# Designing a minibinder against RNA polymerase subunit sigma-24

The binder covers a mostly helical surface of sigma-24 from Flavobacteriaceae, where leucines and aromatic rings lie among charged side chains. It has 72 residues in three helices. All structures here are computer models, and the effects on binding are predicted from them rather than measured.

Target: MNENNIVERIKQNDTAIIKKIYVENKLAFFKLANRYAIPNEVALDIYQDSIVALVENARKNSIDNLKSSISTYFIGIGKFMIFNYLKTKKSVNLSELEEIETIEDFTTNNDLLNERELLLKNAYEKLGEQCQKILNLFYFENKKLEEIQVILKYENKDVLKSQKSRCISHLKKSLNPKK

Starting binder: DKAFEIYWKIEYDELKEEGRDDLAEQLKQFVSMYLFVARALRNGTAPDVEDAEEFKKELRVKIFKFLEKIEQ

The two are predicted to dock like this:
């Protein structure tokens, strides 16, 4: 079977297949970890421990006749380690947490997302071209003020810094009409 | 999407300036996962596109809810 071939490559420490498994499953694992409120830094540690456990289990011949895919087995290891982390770190009802998060996200998310998205889109569009350029270069393109000064031909950095502050204030006032 | 990225970065900087590092790191955690998923979708490395799109939407909602609670 193709899965037995993959297991054999793992036993031989084939870094290409191990890296492929690691990369392919990272999104699914981090989605799982997020649903259990695992901090990203901890989730990464658990994920790395999970790949080590996969290799160890392969070398112990514990997964020679898998009835599932390697990825399914690997994610299962990750889920087991998340449960162990939660048991030792926090007293958390996993069933209640999952149920609450799912229900609240569905019923509240659509309305909240639409309202905030519209406010944000409108606020940004109302900024005017110069503010949009400054904020885009600084926050989206991660340019330093010195670089932006040259690009936008500002006379000095202090003038640019003051304009950026006014742009941010304008954006936030548009997002918070009560103030 | 550009407006969203600019907005959360502005809020992150303000939290750090106000000395609210625990909230800033919590925001950064949600956003870094959002950006990871967005990159996976953009680069075609998401193994299940529908699941990844749903996860991206869930993360965006959590970020908006978090920012709303900070305002309270």
């Amino acid at each position: 079977m193709n899965e037995n071939n993959i297991v054999e490559r793992i036993k031989q420490n084939d870094t290409a297949i191990i890296k492929k498994i690691y990369v392919e499953n990272k999104l699914a694992f981090f989605k799982l970890a997020n649903r259990y409120a695992i901090p990203n830094e901890v989730a990464l540690d658990i994920y790395q421990d999970s790949i080590v456990a996969l290799v160890e289990n392969a070398r112990k011949n514990s997964i020679d006749n898998l009835k599932s895919s390697i990825s399914t087995y690997f994610i299962g290891i990750g889920k087991f380690m998340i449960f162990n982390y939660l048991k030792t770190k926090k007293s958390v009802n996993l069933s209640e947490l999952e149920e609450i998060e799912t229900i609240e996200d569905f019923t509240t998310n659509n309305d909240l997302l639409n309202e905030r998205e519209l406010l944000l889109k409108n606020a940004y569009e109302k900024l005017g071209e110069q503010c949009q350029k400054i904020l885009n270069l600084f926050y989206f393109e991660n340019k330093k003020l010195e670089e932006i000064q040259v690009i936008l031909k500002y006379e000095n950095k202090d003038v640019l810094k003051s304009q950026k502050s006014r742009c941010i204030s304008h954006l936030k006032k548009s997002l918070n009409p009560k103030k | 999407d550009k407006a969203f990225e600019i907005y959360w970065k502005i809020e992150y900087d303000e939290l750090k300036e106000e000395g609210r590092d625990d909230l800033a790191e919590q925001l950064k955690q949600f956003v870094s996962m959002y950006l990871f998923v967005a990159r996976a979708l953009r680069n075609g490395t998401a193994p299940d596109v529908e699941d990844a799109e749903e996860f991206k939407k869930e993360l965006r909602v959590k970020i908006f809810k978090f920012l709303e609670k900070i305002e309270q």

Each design is compared with the template, the best binder so far. Swapped residues belong to the binder, and the residues they touch belong to the target.

Design 1. Phe36Tyr changes a helix 2 ring lying against Lys26 and Leu27, while Glu54Lys replaces a helix 3 residue grazing Lys31 and Arg35. The pair comes out ahead in the prediction and becomes the template. Tyr36 keeps the same partners and Lys54 has no steady contact, so the contacts do not explain the gain.

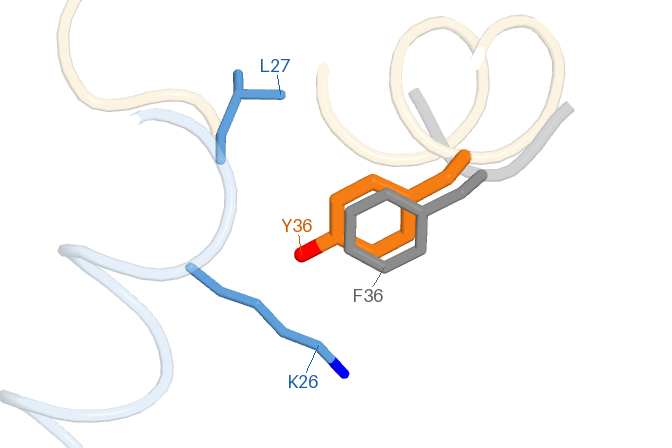
Phe36Tyr beside Lys26 and Leu27, with the old side chain gray, the new one orange and target residues blue. The close-ups each come from a single predicted structure, whose polar contacts are dashed; a bond that most other predictions lack is treated as absent in the text.

Design 2. Ile10Val, in helix 1, shortens a residue touching Tyr139 and Ile168, and Tyr36Phe restores the original ring. In helix 3, Asp51Glu alters a salt bridge to Lys31 and Lys57Ser a contact with Leu113. Together they are predicted to destabilize the complex greatly. Ser57 loses Leu113 while the others keep their partners; thinner packing may contribute.

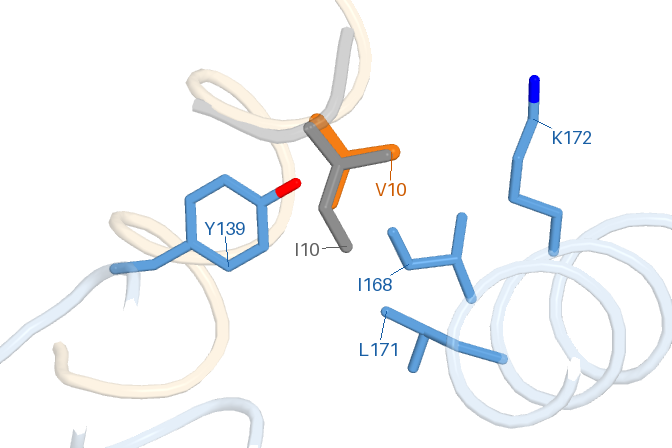
Ile10Val with target Tyr139, Ile168, Leu171 and Lys172.

Design 3. Tyr7Ala removes a helix 1 ring spanning Leu120 and Leu175, and Pro47Asp changes a loop residue resting on Glu24. The design comes out behind in the prediction. Ala7 reaches only Leu120, and Asp47 sits near a like charge, so lost packing and repulsion are both plausible causes.

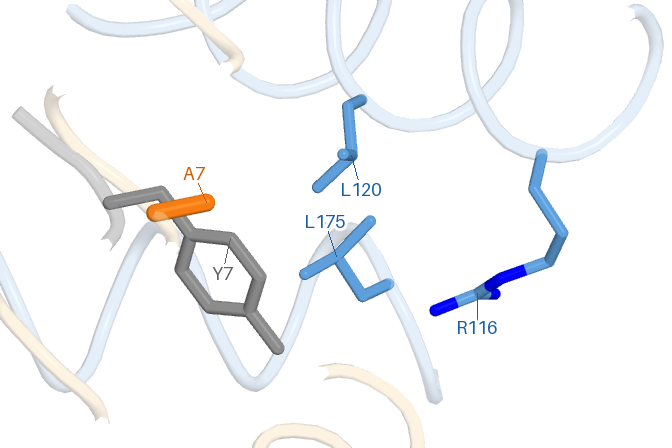
Tyr7Ala with target Arg116, Leu120 and Leu175.

Design 4. Ile10Val returns, alongside Arg60Gln in helix 3, where arginine touches Leu113 and forms a salt bridge with Glu117. The prediction puts this pair behind. Val10 still meets Tyr139 and Ile168, but neutral Gln60 only brushes its partners, suggesting that the charge matters.

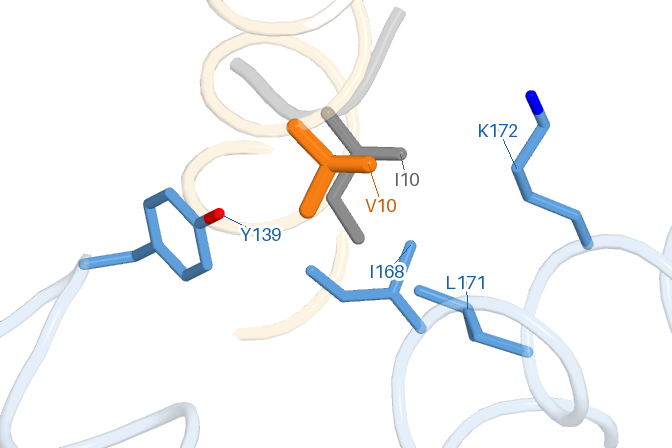
Ile10Val amid target Tyr139, Ile168, Leu171 and Lys172.

Design 5. Lys2Met replaces a helix 1 residue that hydrogen-bonds to Asn136 and touches Phe140; Val61Leu enlarges a helix 3 residue against Leu113. These swaps are predicted to stabilize the complex, and both are kept. Met2 gives up the hydrogen bond but adds Tyr124, while Leu61 adds Asn109 and Leu112. Both probably cover more nonpolar surface.

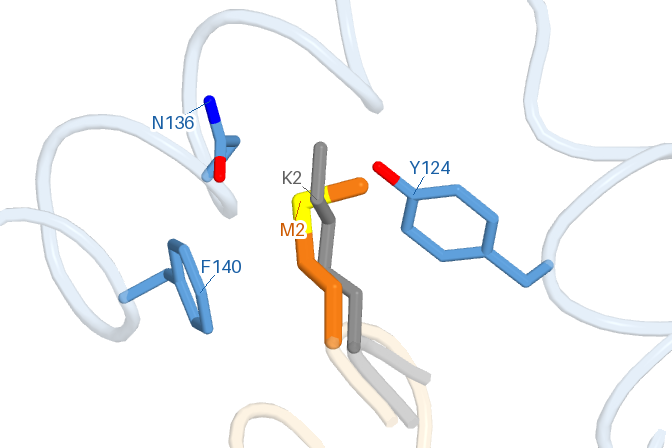
Lys2Met with target Tyr124, Asn136 and Phe140.

Design 6. Lys9Ile changes a helix 1 lysine that lies on Tyr139 and hydrogen-bonds to its backbone and to Asn142. Ala46Ile enlarges a loop residue grazing Leu27. The design falls far behind in the prediction, and the model cannot place it reliably. Isoleucine's side chain cannot make those hydrogen bonds, though crowding at the loop is also possible.

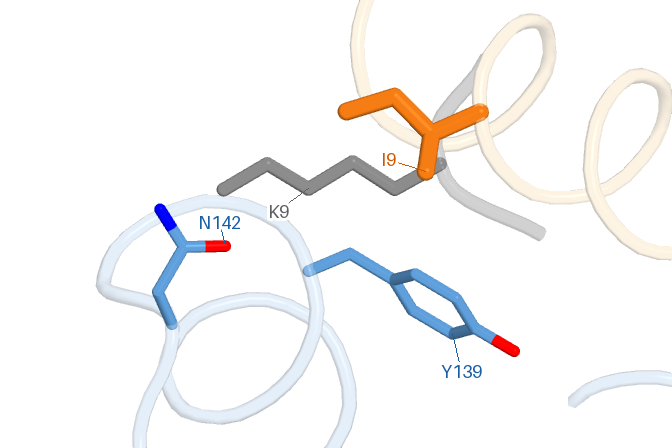
Lys9Ile with target Tyr139 and Asn142.

Design 7. Ala3Ile enlarges a helix 1 residue against Leu120 and Tyr124, and Lys57Asn alters a Leu113 contact. Glu25Ala and Arg39Lys change helix 2 residues without steady partners. The set comes out ahead in the prediction and is carried forward. Asn57 retains Leu113, while Ile3 also reaches Lys121. Fuller packing there is a likely contributor, though no swap is tested alone.

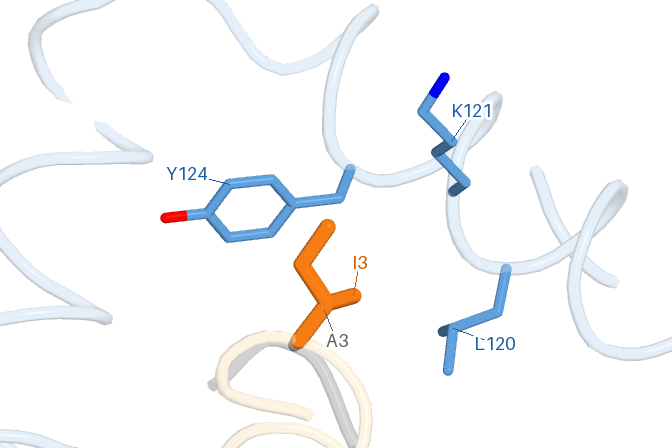
Ala3Ile with target Leu120, Lys121 and Tyr124.

Design 8. Gln29His replaces a helix 2 residue that touches Pro39 and hydrogen-bonds with Ile38 and Asn40. The prediction is about level, so the template stays. His29 holds no steady contact, suggesting that the glutamine's interactions are dispensable or compensated elsewhere.

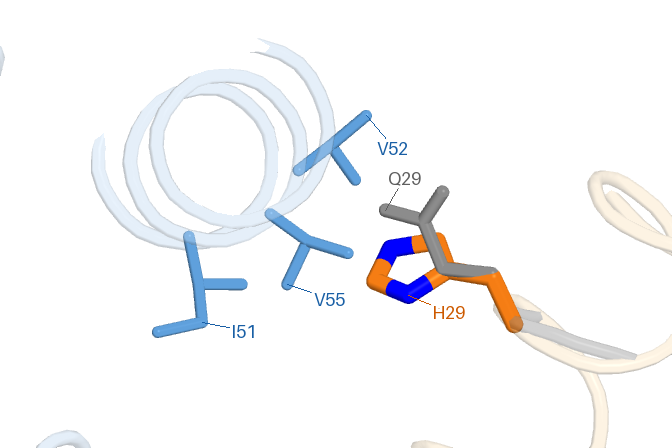
Gln29His with target Ile51, Val52 and Val55, the old binder overlaid on the new pose.

Design 9. Arg60Lys alone changes the residue touching Leu113 and paired with Glu117. It is predicted to stabilize the complex and enters the template. Lysine preserves both interactions and also packs against Glu117, so its slimmer, flexible chain may fit better while supplying the same charge.

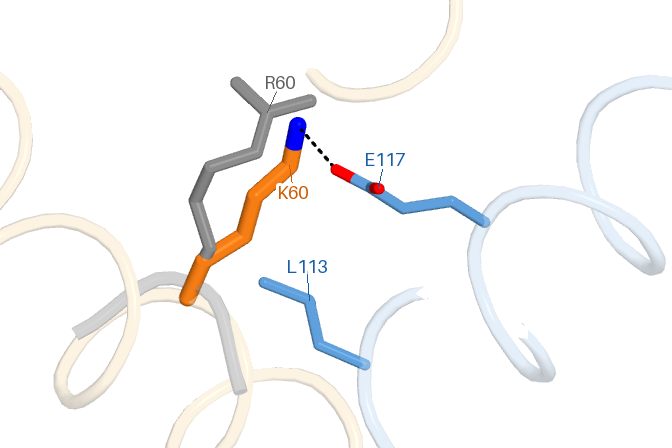
Arg60Lys with target Leu113 and Glu117.

Design 10. Phe4Gln changes a helix 1 residue grazing Leu120, and Ser32Asp a helix 2 hydrogen bond to Asn40. In helix 3, Phe55Lys replaces a ring on Leu27, Lys31 and Asn34, and Asn57Asp alters the Leu113 contact. The predicted result is a large destabilization. The binder shifts, Asp32 and Asp57 lose their partners, and Lys55 merely brushes Phe80 and Asn84. The missing ring may have held helix 3 in place.

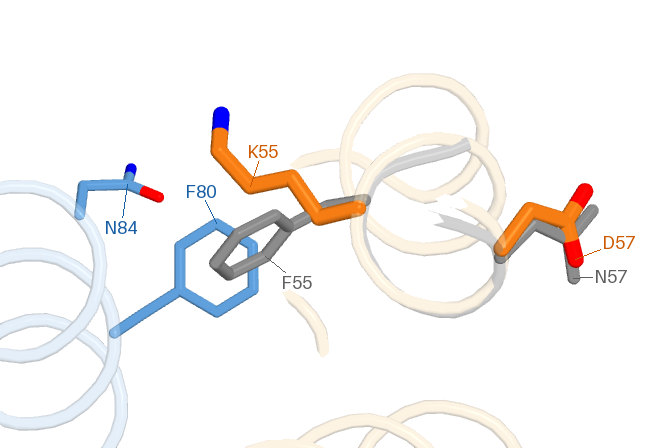
Phe55Lys and Asn57Asp with target Phe80 and Asn84, the old binder overlaid on the new pose.

Design 11. Asp13Ser changes a helix 1 residue grazing Phe138 and Tyr139, while Lys60Val replaces the partner of Glu117 and Leu113. This design comes out behind in the prediction. Ser13 stays marginal, and Val60 keeps only Leu113, again pointing to the salt bridge.

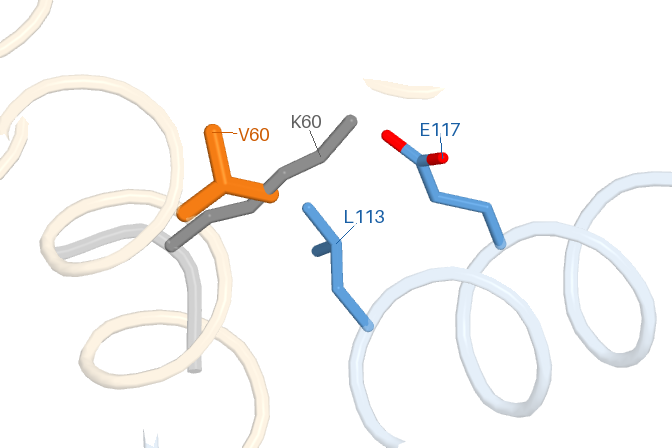
Lys60Val with target Leu113 and Glu117.

Design 12. In helix 1, Ile6Met changes a residue nestled among Tyr124, Leu135, Asn136, Tyr139 and Phe140, and Glu11Tyr replaces a salt bridge to Lys172. Predicted stability is essentially unchanged, and neither swap is kept. Met6 loses Asn136 and Phe140, while Tyr11 lies against Lys172. Ring packing may offset the lost charge pair.

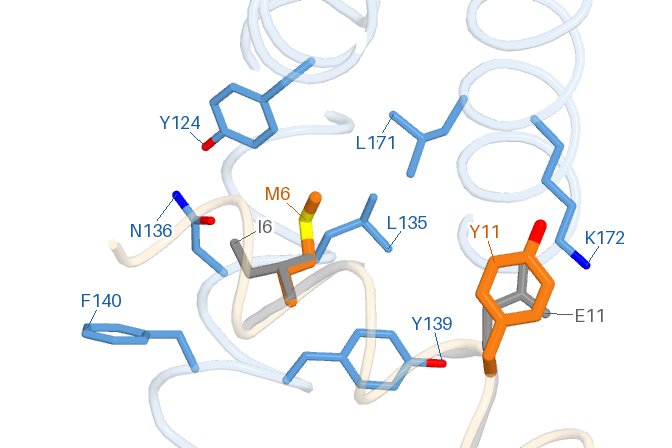
Ile6Met and Glu11Tyr with target Tyr124, Leu135, Asn136, Tyr139, Phe140, Leu171 and Lys172.

Design 13. Glu11Asp and Glu14Met alter two helix 1 salt bridges to Lys172. In helix 3, Lys60Thr changes the Glu117 partner and Lys62Arg a hydrogen bond to Asn34. The combination is predicted to destabilize the complex. Asp11 keeps its bridge and Arg62 bonds to the Asn34 backbone, but Met14 and Thr60 each give up a charge pair, the likeliest cost.

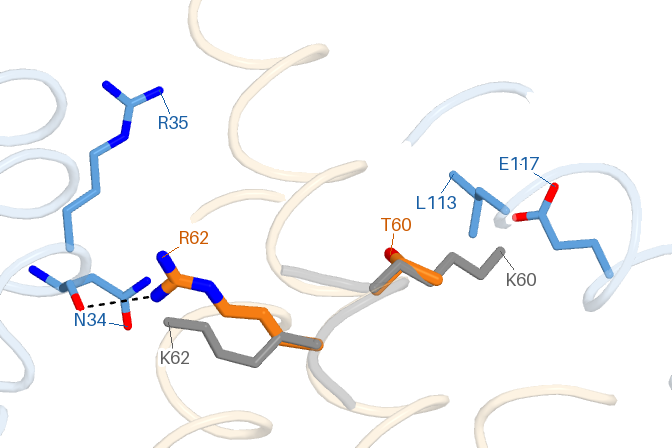
Lys60Thr and Lys62Arg with target Asn34, Arg35, Leu113 and Glu117.

Design 14. Ile6Val and Ile10Phe resize neighbors that share Leu135 and Tyr139, and Glu14Val removes a bridge to Lys172. Phe64Tyr alters a helix 3 ring against Leu113, Arg116, Glu117 and Leu120. The design lands far behind in the prediction, without a dependable binding position. Disrupted packing is plausible, but no single swap can be blamed.

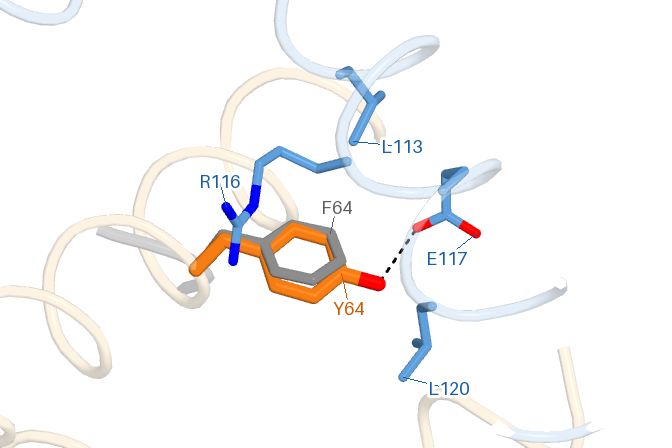
Phe64Tyr with target Leu113, Arg116, Glu117 and Leu120.

Design 15. Phe4Tyr, Ala46Glu and, in helix 3, Lys65Phe change residues grazing Leu120, Leu27 and Leu112, respectively. Phe55Leu replaces the ring on Leu27, Lys31 and Asn34. The prediction places the design behind. Tyr4 gains a hydrogen bond to Glu117 and Phe65 packs against Asn109 and Leu112, but the binder shifts, taking Leu55 to Phe80, Phe83, Asn84 and Lys87. As in design 10, losing the ring may unseat it.

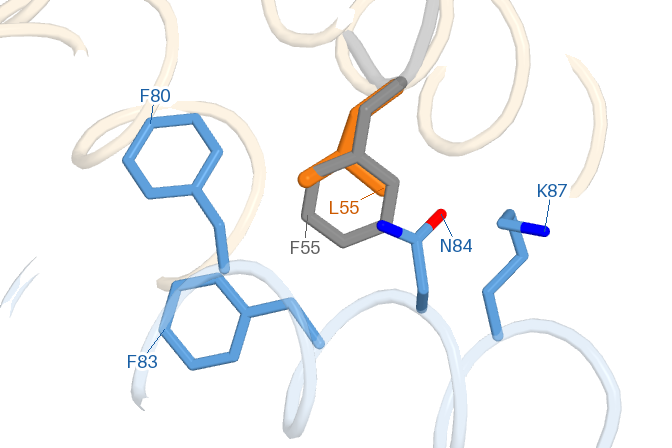
Phe55Leu with target Phe80, Phe83, Asn84 and Lys87, the old binder overlaid on the new pose.

Design 16. Ile6Leu reshapes the residue between Tyr124 and Phe140, and Glu11Thr replaces a bridge to Lys172. The pair is predicted to destabilize the complex. Leu6 keeps its partners except Asn136, while Thr11 loses steady contact. Unlike tyrosine, threonine may be too short to substitute packing for charge.

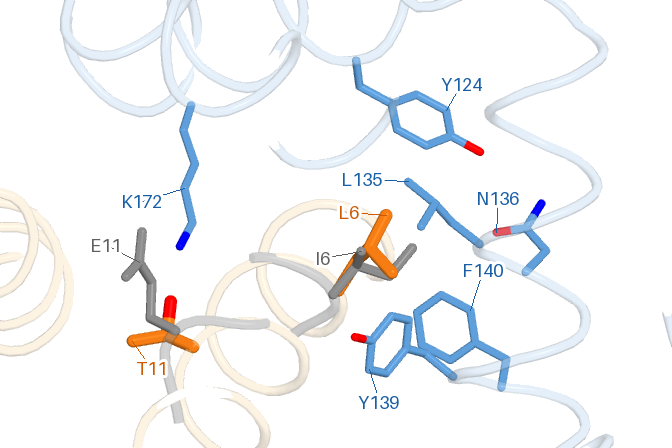
Ile6Leu and Glu11Thr with target Tyr124, Leu135, Asn136, Tyr139, Phe140 and Lys172.

The best binder overall is design 9, far ahead of the start in the prediction and with a confidently modelled interface. It carries Lys2Met, Ala3Ile, Glu25Ala, Phe36Tyr, Arg39Lys, Glu54Lys, Lys57Asn, Arg60Lys and Val61Leu.

Final binder: DMIFEIYWKIEYDELKEEGRDDLAAQLKQFVSMYLYVAKALRNGTAPDVEDAEKFKNELKLKIFKFLEKIEQ

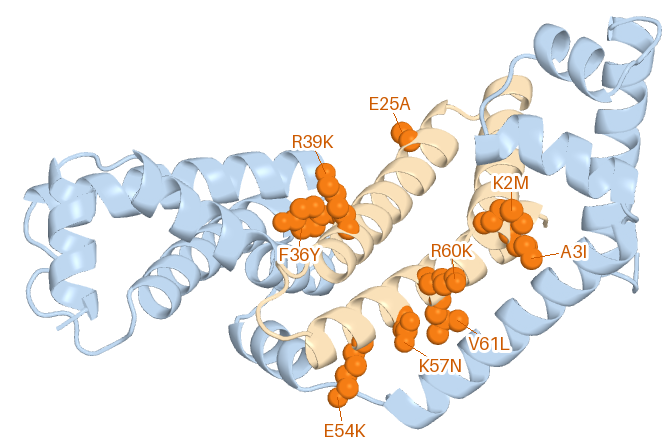
The final complex, with the target pale blue, the binder pale orange and side chains that differ from the start as orange spheres.

Against this target, the predictions favor substantial nonpolar side chains on two patches. Binder Met2, Ile3, Ile6, Tyr7 and Ile10 cover the surface around target Leu120, Tyr124, Leu135, Tyr139 and Phe140, while binder Leu61 and Phe64 cover target Leu112, Leu113 and Leu120. Rings at binder positions 36 and 55 suit the site around target Leu27.

They also favor polar partners at the edges: lysine at binder position 60 for target Glu117, lysine at 9 for target Tyr139 and Asn142, and glutamates at 11 and 14 for target Lys172, although tyrosine appears tolerable at 11. Most evidence comes from combined swaps, but it argues against shrinking binder positions 7 and 10, removing the charge at 60, replacing the ring at 55, or placing an acid beside target Glu24.